The target is a lipocalin-like domain-containing protein from Cellulophaga, possibly a single domain of it.

Target sequence: MKKLLVLSAALLGIFFTSCSSDDDDSGNPLIGSWGFFQDENANGELEEGDECSKKLTLIFREDMSFELEAYGSITGDPDECEKDSDSDTGTWAILSEGLLAITYSEGDVEQGMYSIDGNTLTIINEYESNGETETERSIYIRK

Starting nanobody (numbered sequentially, not by an antibody scheme): DVQLQASGGGSVQAGGSLRLSCVASQNVSRLFFMGWYRQVPGSQRERVALIHGIFGGEAGSVEGRFTISRDNAKNSIYLQMNNLKPEDSAVYYCRAGYDEDYWGQGTQVTVSS

Backbone model:
């Protein structure tokens, strides 16, 4: 029902907290739909998505449900761009400021850093390469 | 048809390193839920590393010796294999997406003692 986030608190009309009773105005800017736009690799090089990859959509709903709509060519035809029939669903939660967790319907869990600046959602990917942590970013635009 | 092709295998002495690459042939939308698998003859395929979801989180890394990474702009993922042991000898495969049924041909890794 309530987000797990800092809103631990049905109780919270009493502790001068911001949580519990005002969830639609909590100002969680993540709620909504976000379309893929571009990646930034570890070297800072930008790669803008093509027409098909830009149809990829992340959906965060007020009921904590999450949907990933993926698109691609099932037949290998470069002009084909269809919604992936195995696009995934799950739930989302904010573990702490800027830290998002996704639990997929298959049971896989991931968490990672994100940021929002206006209509731009940045998903931050960290990888180890050659013994060093490298950071890549995926940029989404609010639909 | 879209194909995933693993490459970068070879022969190496125990304690050595190899880096495998997996690249889509063309026209694969963004790579989510990528994994590396290995198989020795007579056994089922074993998952050895996974990137899953929108953060590219790692799962499974064979005693901390294998590191998966991705480059979405190049439709590629990589497997860095360090401190290789003879029991790591196998054919290594990559797989992408939940609806991809194609594994392509794998790449042979042979670790000699």

Every structure and outcome here is computed, and none rests on a binding measurement.

## Mutant 1: S29F and I54G

The starting nanobody is the reference. Its Ser29, in CDR1, makes no steady contact, while Ile54, in CDR2, rests against the target's Leu58 and Ile123 and hydrogen-bonds through its backbone to Glu110. With S29F and I54G in place, the binder is predicted to underperform the reference. It has no reliable pose, so new contacts cannot be read. Glycine may leave a hydrophobic gap and loosen the loop, though Phe29 could also contribute.

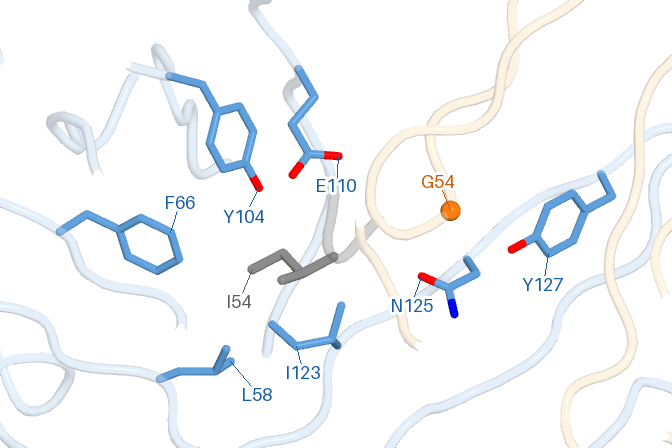
I54G overlaid on the reference pose near the target's Leu58, Glu110 and Ile123, with the old side chain gray, the new one orange and target residues blue. Each close-up shows one of several predicted models, with close polar atoms joined by dashes; the text counts only contacts that most of the models share.

## Mutant 2: R30E and D99E

The binder's Arg30 lies against the target's Phe36 and forms a salt bridge with Asp39. Asp99, in CDR3, only grazes the target's Ser85. The R30E and D99E mutant may well bind less tightly than the reference, by prediction. Its placement is uncertain. Reversing the charge beside Asp39 plausibly turns attraction into repulsion, and Glu99 keeps a negative charge near an acidic target loop.

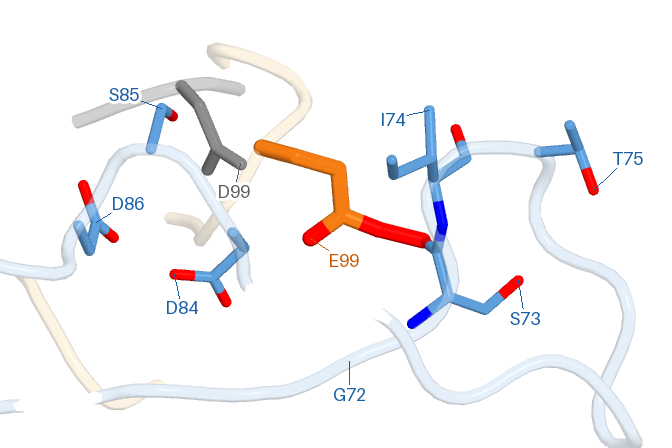
D99E with the target's Asp84, Ser85 and Asp86.

## Mutant 3: S29D and F55D

Ser29 is again paired with a CDR2 position. The binder's Phe55 covers the target's Leu100, Glu110, Gln111, Gly112 and Ile123, and its backbone bonds to Glu110. With S29D and F55D, the binder is expected to bind less tightly. No dependable pose emerges. Aspartate probably suits this site poorly, since it gives up nonpolar surface and brings a like charge toward Glu110.

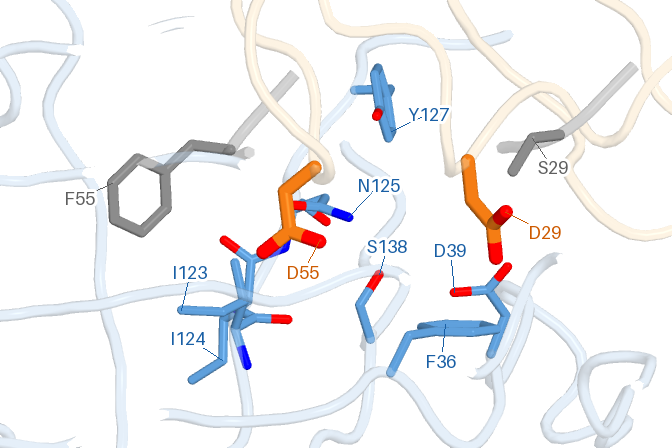
F55D and S29D overlaid on the reference pose, with the target's Phe36, Asp39 and Ile123.

## Mutant 4: R30Y and F55Y

Tyrosines replace the binder's Arg30, partner of the target's Asp39, and Phe55, on the patch around Leu100 and Ile123. With R30Y and F55Y in place, the binder is predicted to roughly match the reference.

In a shifted pose, Tyr30 leans on the target's Asp39 and Glu47 without a salt bridge. Tyr55 keeps the old contacts, adds Met113, and hydrogen-bonds to the target backbone at Gly112 and Met113. The binder's framework Arg70 no longer packs against the target's Tyr127. Gains and losses may cancel, and neither substitution is kept.

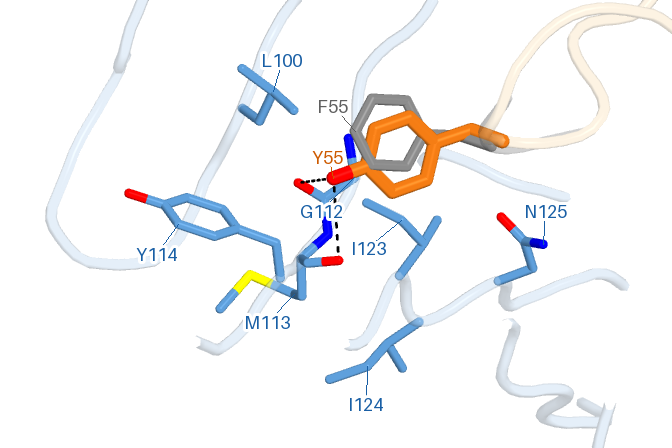
F55Y with the target's Leu100, Gly112, Met113 and Ile123.

## Mutant 5: F55N and Y98R

Here the binder's Phe55 changes along with Tyr98, a CDR3 residue that just brushes the target's Asp86. The F55N and Y98R mutant is predicted to bind less tightly than the reference. The model cannot place it with confidence. Asparagine is neutral but may be too small and polar for the target's Leu100 and Ile123, and any attraction between Arg98 and Asp86 seems not to compensate.

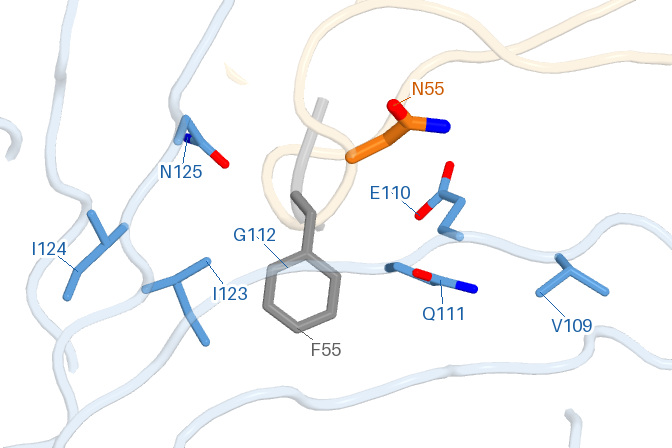
F55N with the target's Glu110, Gln111, Gly112 and Ile123.

## Mutant 6: S29L and F55V

Aliphatic side chains replace the binder's noncontacting Ser29 and its extensively packed Phe55. With S29L and F55V, weaker binding is expected. The pose is unresolved. Valine is hydrophobic but short and branched near the backbone, so it may not span the patch. However, every mutant at position 29 also alters CDR2, which leaves the two effects entangled.

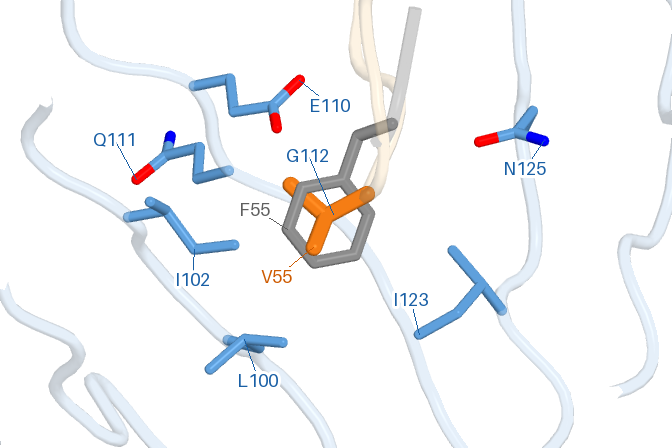
F55V with the target's Leu100, Ile102 and Ile123.

## Mutant 7: F33I and I54G

The binder's Phe33, in CDR1, has no consistent contact, whereas Ile54 touches the target's Leu58 and Ile123. With F33I and I54G in place, the modelled binder underperforms the reference. It finds no convincing position. Gly54 has now fared poorly with two different partners, which suggests, without isolating the effect, that the isoleucine side chain matters.

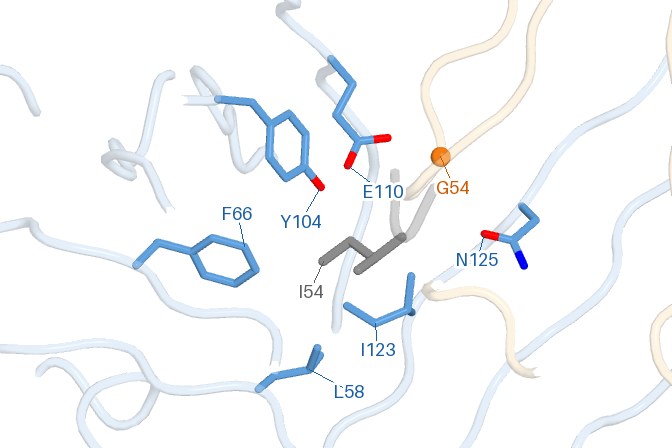
I54G overlaid on the reference pose, with the target's Leu58, Phe66 and Ile123.

## Mutant 8: F55L and Y98F

The binder's Phe55 sits on the target strands bearing Leu100, Glu110 and Ile123, and Tyr98 skims Asp86. The F55L and Y98F mutant is predicted to bind more tightly than the reference.

Leu55 keeps the backbone bond to Glu110 and most of the packing, trading the target's Gly112 for Ala101 and Ile102. Phe98 only grazes the target's Asp84 and Asp86. As the pose shifts, the binder's His52 and Gly56 gain backbone hydrogen bonds to Glu110 and Asn125 respectively, while Arg70 loses its packing on Tyr127. Leucine may seat CDR2 better, although its share cannot be separated from that of Phe98. Both substitutions carry forward in the new reference.

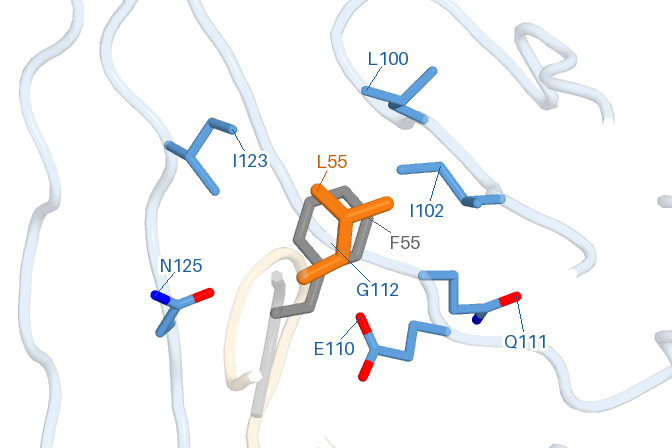
F55L with the target's Leu100, Ile102, Glu110 and Ile123.

## Mutant 9: H52N and I54L

In this reference, the binder's His52 contacts the target's Leu68 and Tyr104 besides bonding to Glu110, and Ile54 meets Leu58 and Leu68. With H52N and I54L, the binder is expected to bind much less tightly. No trustworthy pose results. Asparagine offers less surface to Tyr104, and leucine branches differently from isoleucine, so even these modest changes may spoil a close fit.

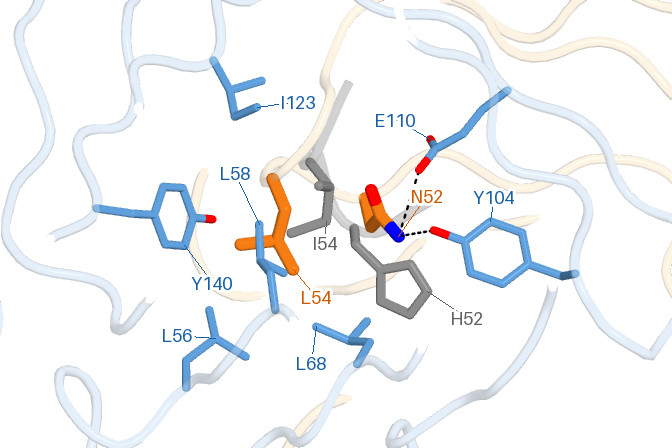
I54L and H52N with the target's Leu58, Leu68, Tyr104 and Glu110.

## Mutant 10: L50R and G56I

The binder's Leu50, in CDR2, lightly touches the target's Asp86 and Asp108, and the Gly56 backbone bonds to Asn125. With L50R and G56I in place, the binder is predicted to fall short of the reference. Its orientation is unclear. Arginine looks suited to the nearby acids, but isoleucine may disallow the backbone shape that lets position 56 reach Asn125.

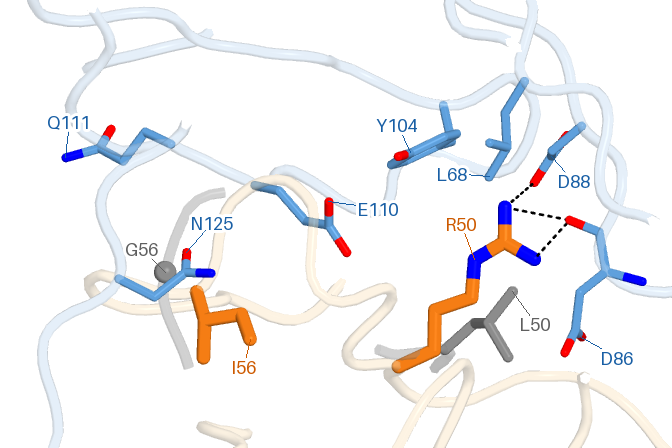
G56I and L50R with the target's Asp86, Glu110 and Asn125.

## Mutant 11: R30Q and G53R

The binder's Arg30 now pairs with the target's Asp39 and hydrogen-bonds to Ser138. Gly53, in CDR2, makes marginal contact with the target's Glu110 and Asn125. The R30Q and G53R mutant may well bind less tightly than the reference, according to the prediction. It settles into no clear pose. Glutamine forfeits the salt bridge, but Tyr30 did so too in a mutant that held level, so crowding by Arg53 may matter as well.

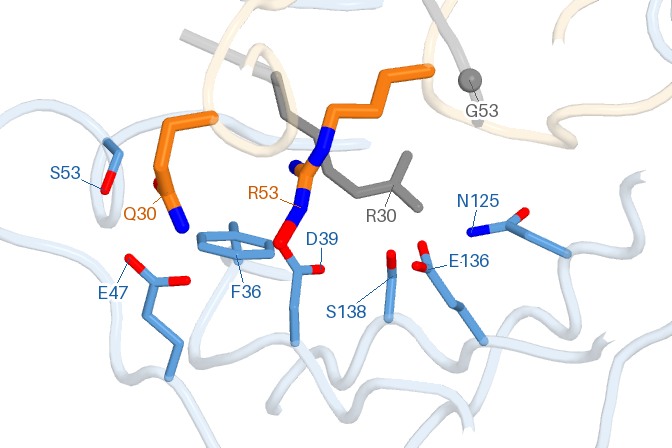
R30Q and G53R with the target's Asp39, Asn125 and Ser138.

## Mutant 12: G53P and R95K

The binder's lightly contacting Gly53 changes together with Arg95, a CDR3 residue salt-bridged to the target's Asp86. With G53P and R95K, the expected binding is weaker. The complex is poorly defined. Proline restricts a backbone that may need glycine's freedom, and lysine keeps the charge but may not reproduce arginine's reach or hydrogen-bond geometry.

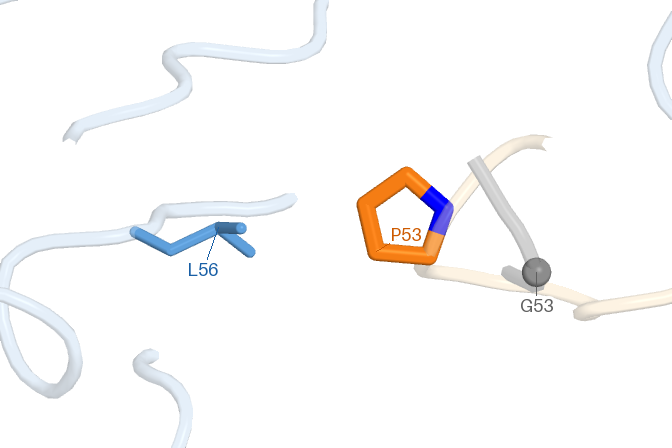
G53P with the target's Leu56.

## Mutant 13: F33L and I51V

In the current pose, the binder's Phe33 rests on the target's Leu56, Leu68 and Ala70, while Ile51, in CDR2, scarcely meets Glu110. With F33L and I51V in place, the binder is predicted to underperform the reference. It cannot be reliably positioned. Both side chains shrink, and as with Ile33 earlier, losing the aromatic ring may cost packing, either against the target or within the nanobody.

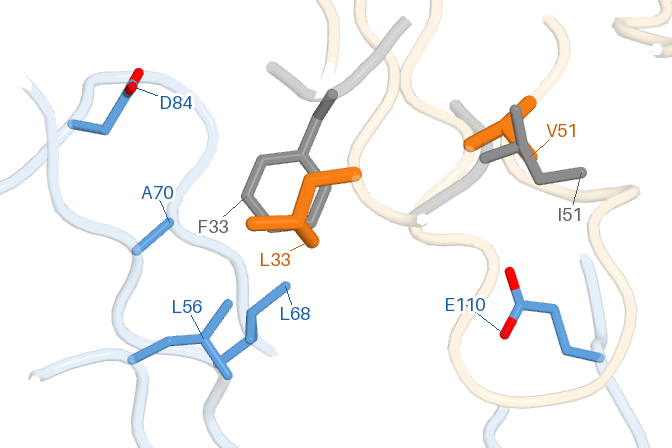
F33L and I51V with the target's Leu56, Leu68, Ala70 and Glu110.

## Mutant 14: L55Y and D99Y

The binder's Leu55 occupies the patch around the target's Leu100, Ile102 and Ile123. Asp99 packs against and hydrogen-bonds to the target's Ser85, close to the like charge of Asp84. The L55Y and D99Y mutant is predicted to bind less tightly than the reference. No firm pose is found. Tyr55 was tolerated in the earlier background, so the ring may suit the shifted arrangement less well, or Tyr99 may be too bulky.

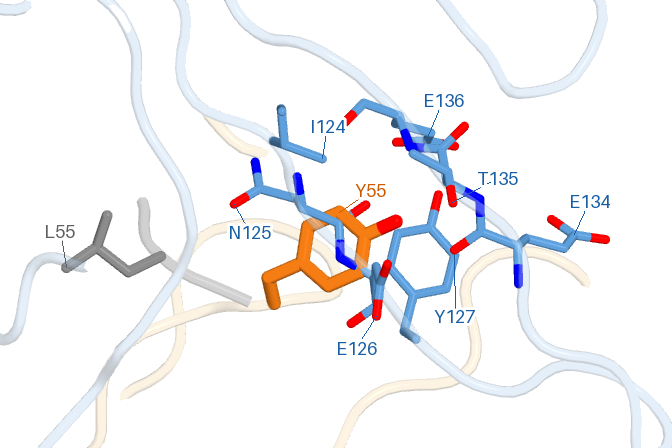
L55Y overlaid on the reference pose, with the target's Ile124, Asn125 and Tyr127.

## Mutant 15: L55M and A59K

The binder's well-packed Leu55 changes alongside Ala59, a CDR2 residue with no lasting contact. With L55M and A59K, the binder is expected to bind less tightly. Its pose is in doubt, and the contacts offer no clear explanation. Methionine resembles leucine in size and hydrophobicity, so its flexibility, or the added lysine, may be responsible.

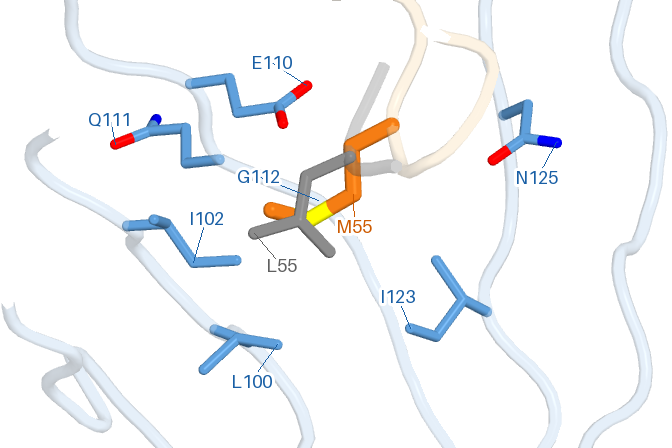
L55M with the target's Leu100, Ile102 and Ile123.

## Mutant 16: G53K and G57I

Two CDR2 glycines change: Gly53, which skirts the target's Glu110 and Asn125, and Gly57, which has no steady partner. With G53K and G57I in place, the binder is predicted to fall far below the reference. No credible pose remains. Arginine, proline and lysine at position 53 have all accompanied losses, hinting that the loop needs glycine's small size or flexibility there.

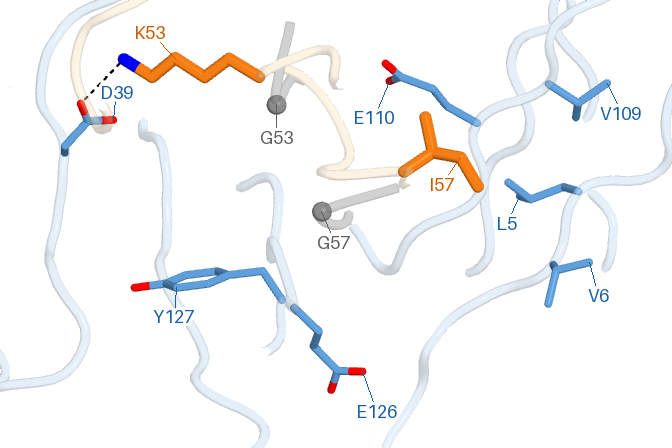
G53K and G57I with the target's Glu110, Glu126 and Tyr127.

## Mutant 17: G57L and G97D

The binder's noncontacting Gly57 changes with Gly97, in CDR3, which lies in faint contact with the target's Asp84. The G57L and G97D mutant is predicted to bind far less tightly than the reference. Its placement is again unreliable. Both mutants with a bulky residue at position 57 drop sharply, so this glycine may shape the loop. Asp97 could also repel Asp84.

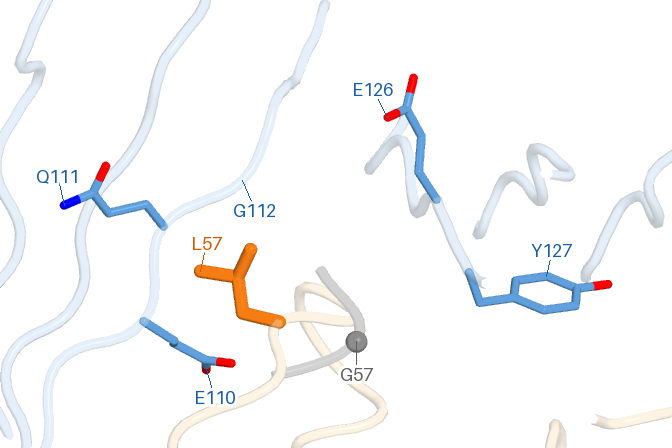
G57L with the target's Glu110, Gln111 and Tyr127.

## Mutant 18: H52R and D99S

The binder's His52 lies against the target's Leu68 and Tyr104, with a backbone bond to Glu110. Asp99 holds the target's Ser85 but sits near Asp84. With H52R and D99S, the binder is expected to bind much more tightly.

The pose shifts again. Arg52 stays against Tyr104, forms a salt bridge with the target's Asp88 and hydrogen-bonds to the backbone of Asp86. Ser99 moves to the target's helical Cys52 and Ser53 and makes a backbone-to-backbone bond with Ser73. The binder's Arg30 gains a salt bridge to Glu47, Ala73 meets Ser129, and Phe98 reaches Phe36. Adding a positive charge and removing a negative one probably both suit this acidic surface, though neither is tested alone. Both substitutions are kept.

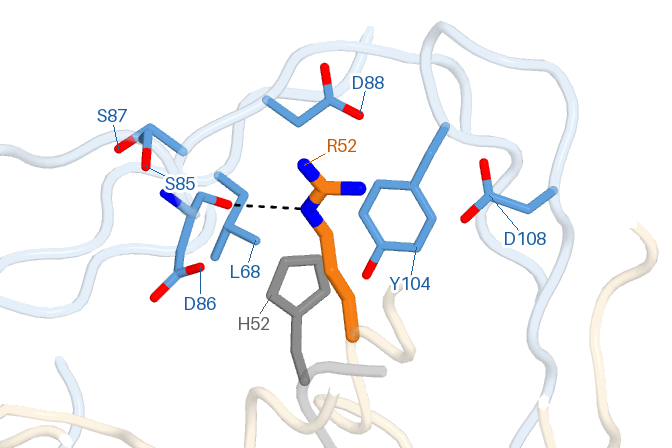
H52R with the target's Asp86, Asp88 and Tyr104.

## The resulting design

Mutant 18 is the best overall, carrying H52R, F55L, Y98F and D99S. It is predicted to bind far better than the starting nanobody, with moderate confidence in the modelled interface.

Final sequence: DVQLQASGGGSVQAGGSLRLSCVASQNVSRLFFMGWYRQVPGSQRERVALIRGILGGEAGSVEGRFTISRDNAKNSIYLQMNNLKPEDSAVYYCRAGFSEDYWGQGTQVTVSS

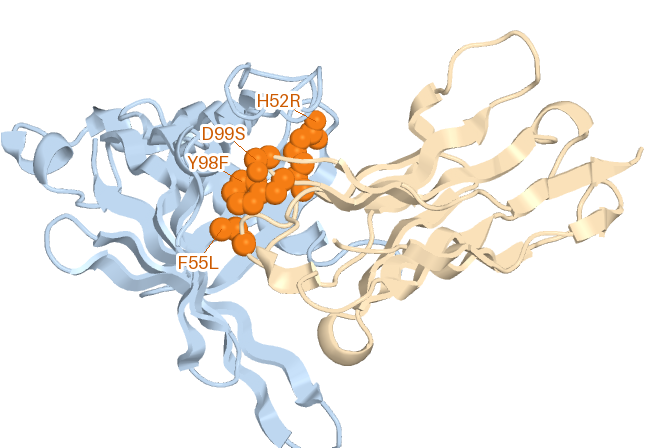
The whole final complex, with the target pale blue, the binder pale orange and the side chains that differ from the start as orange spheres.

## What this target wants

The predictions favor a hydrophobic CDR2 tip, with isoleucine at 54 against the target's Leu58 and Leu68, and leucine at 55 against Leu100, Ile102 and Ile123. Both bond through their backbones to Glu110, as the binder's Gly56 does to Asn125. The binder's phenylalanines at 32, 33 and 98 extend the packing over the target's Phe36, Leu56, Leu68 and Ala70.

The favored design also meets the target's acids with arginines: binder positions 30, 47, 52 and 95 pair with Glu47, Glu106, Asp88 and Asp86 respectively. Position 99 appears to prefer a small, neutral side chain. Positive charge is no general remedy, since mutants adding it at 50, 53, 59 or 98 all fare worse.

The predictions argue against replacing the glycines at 53, 56 and 57, shrinking residues 33 or 54, putting small or strongly polar residues at 55, and adding acids near the target's own. Because every mutant carries two substitutions, these preferences are inferences. Two like-charge pairs remain untested: the binder's Glu63 near the target's Glu106, and its Asp101 near Asp86.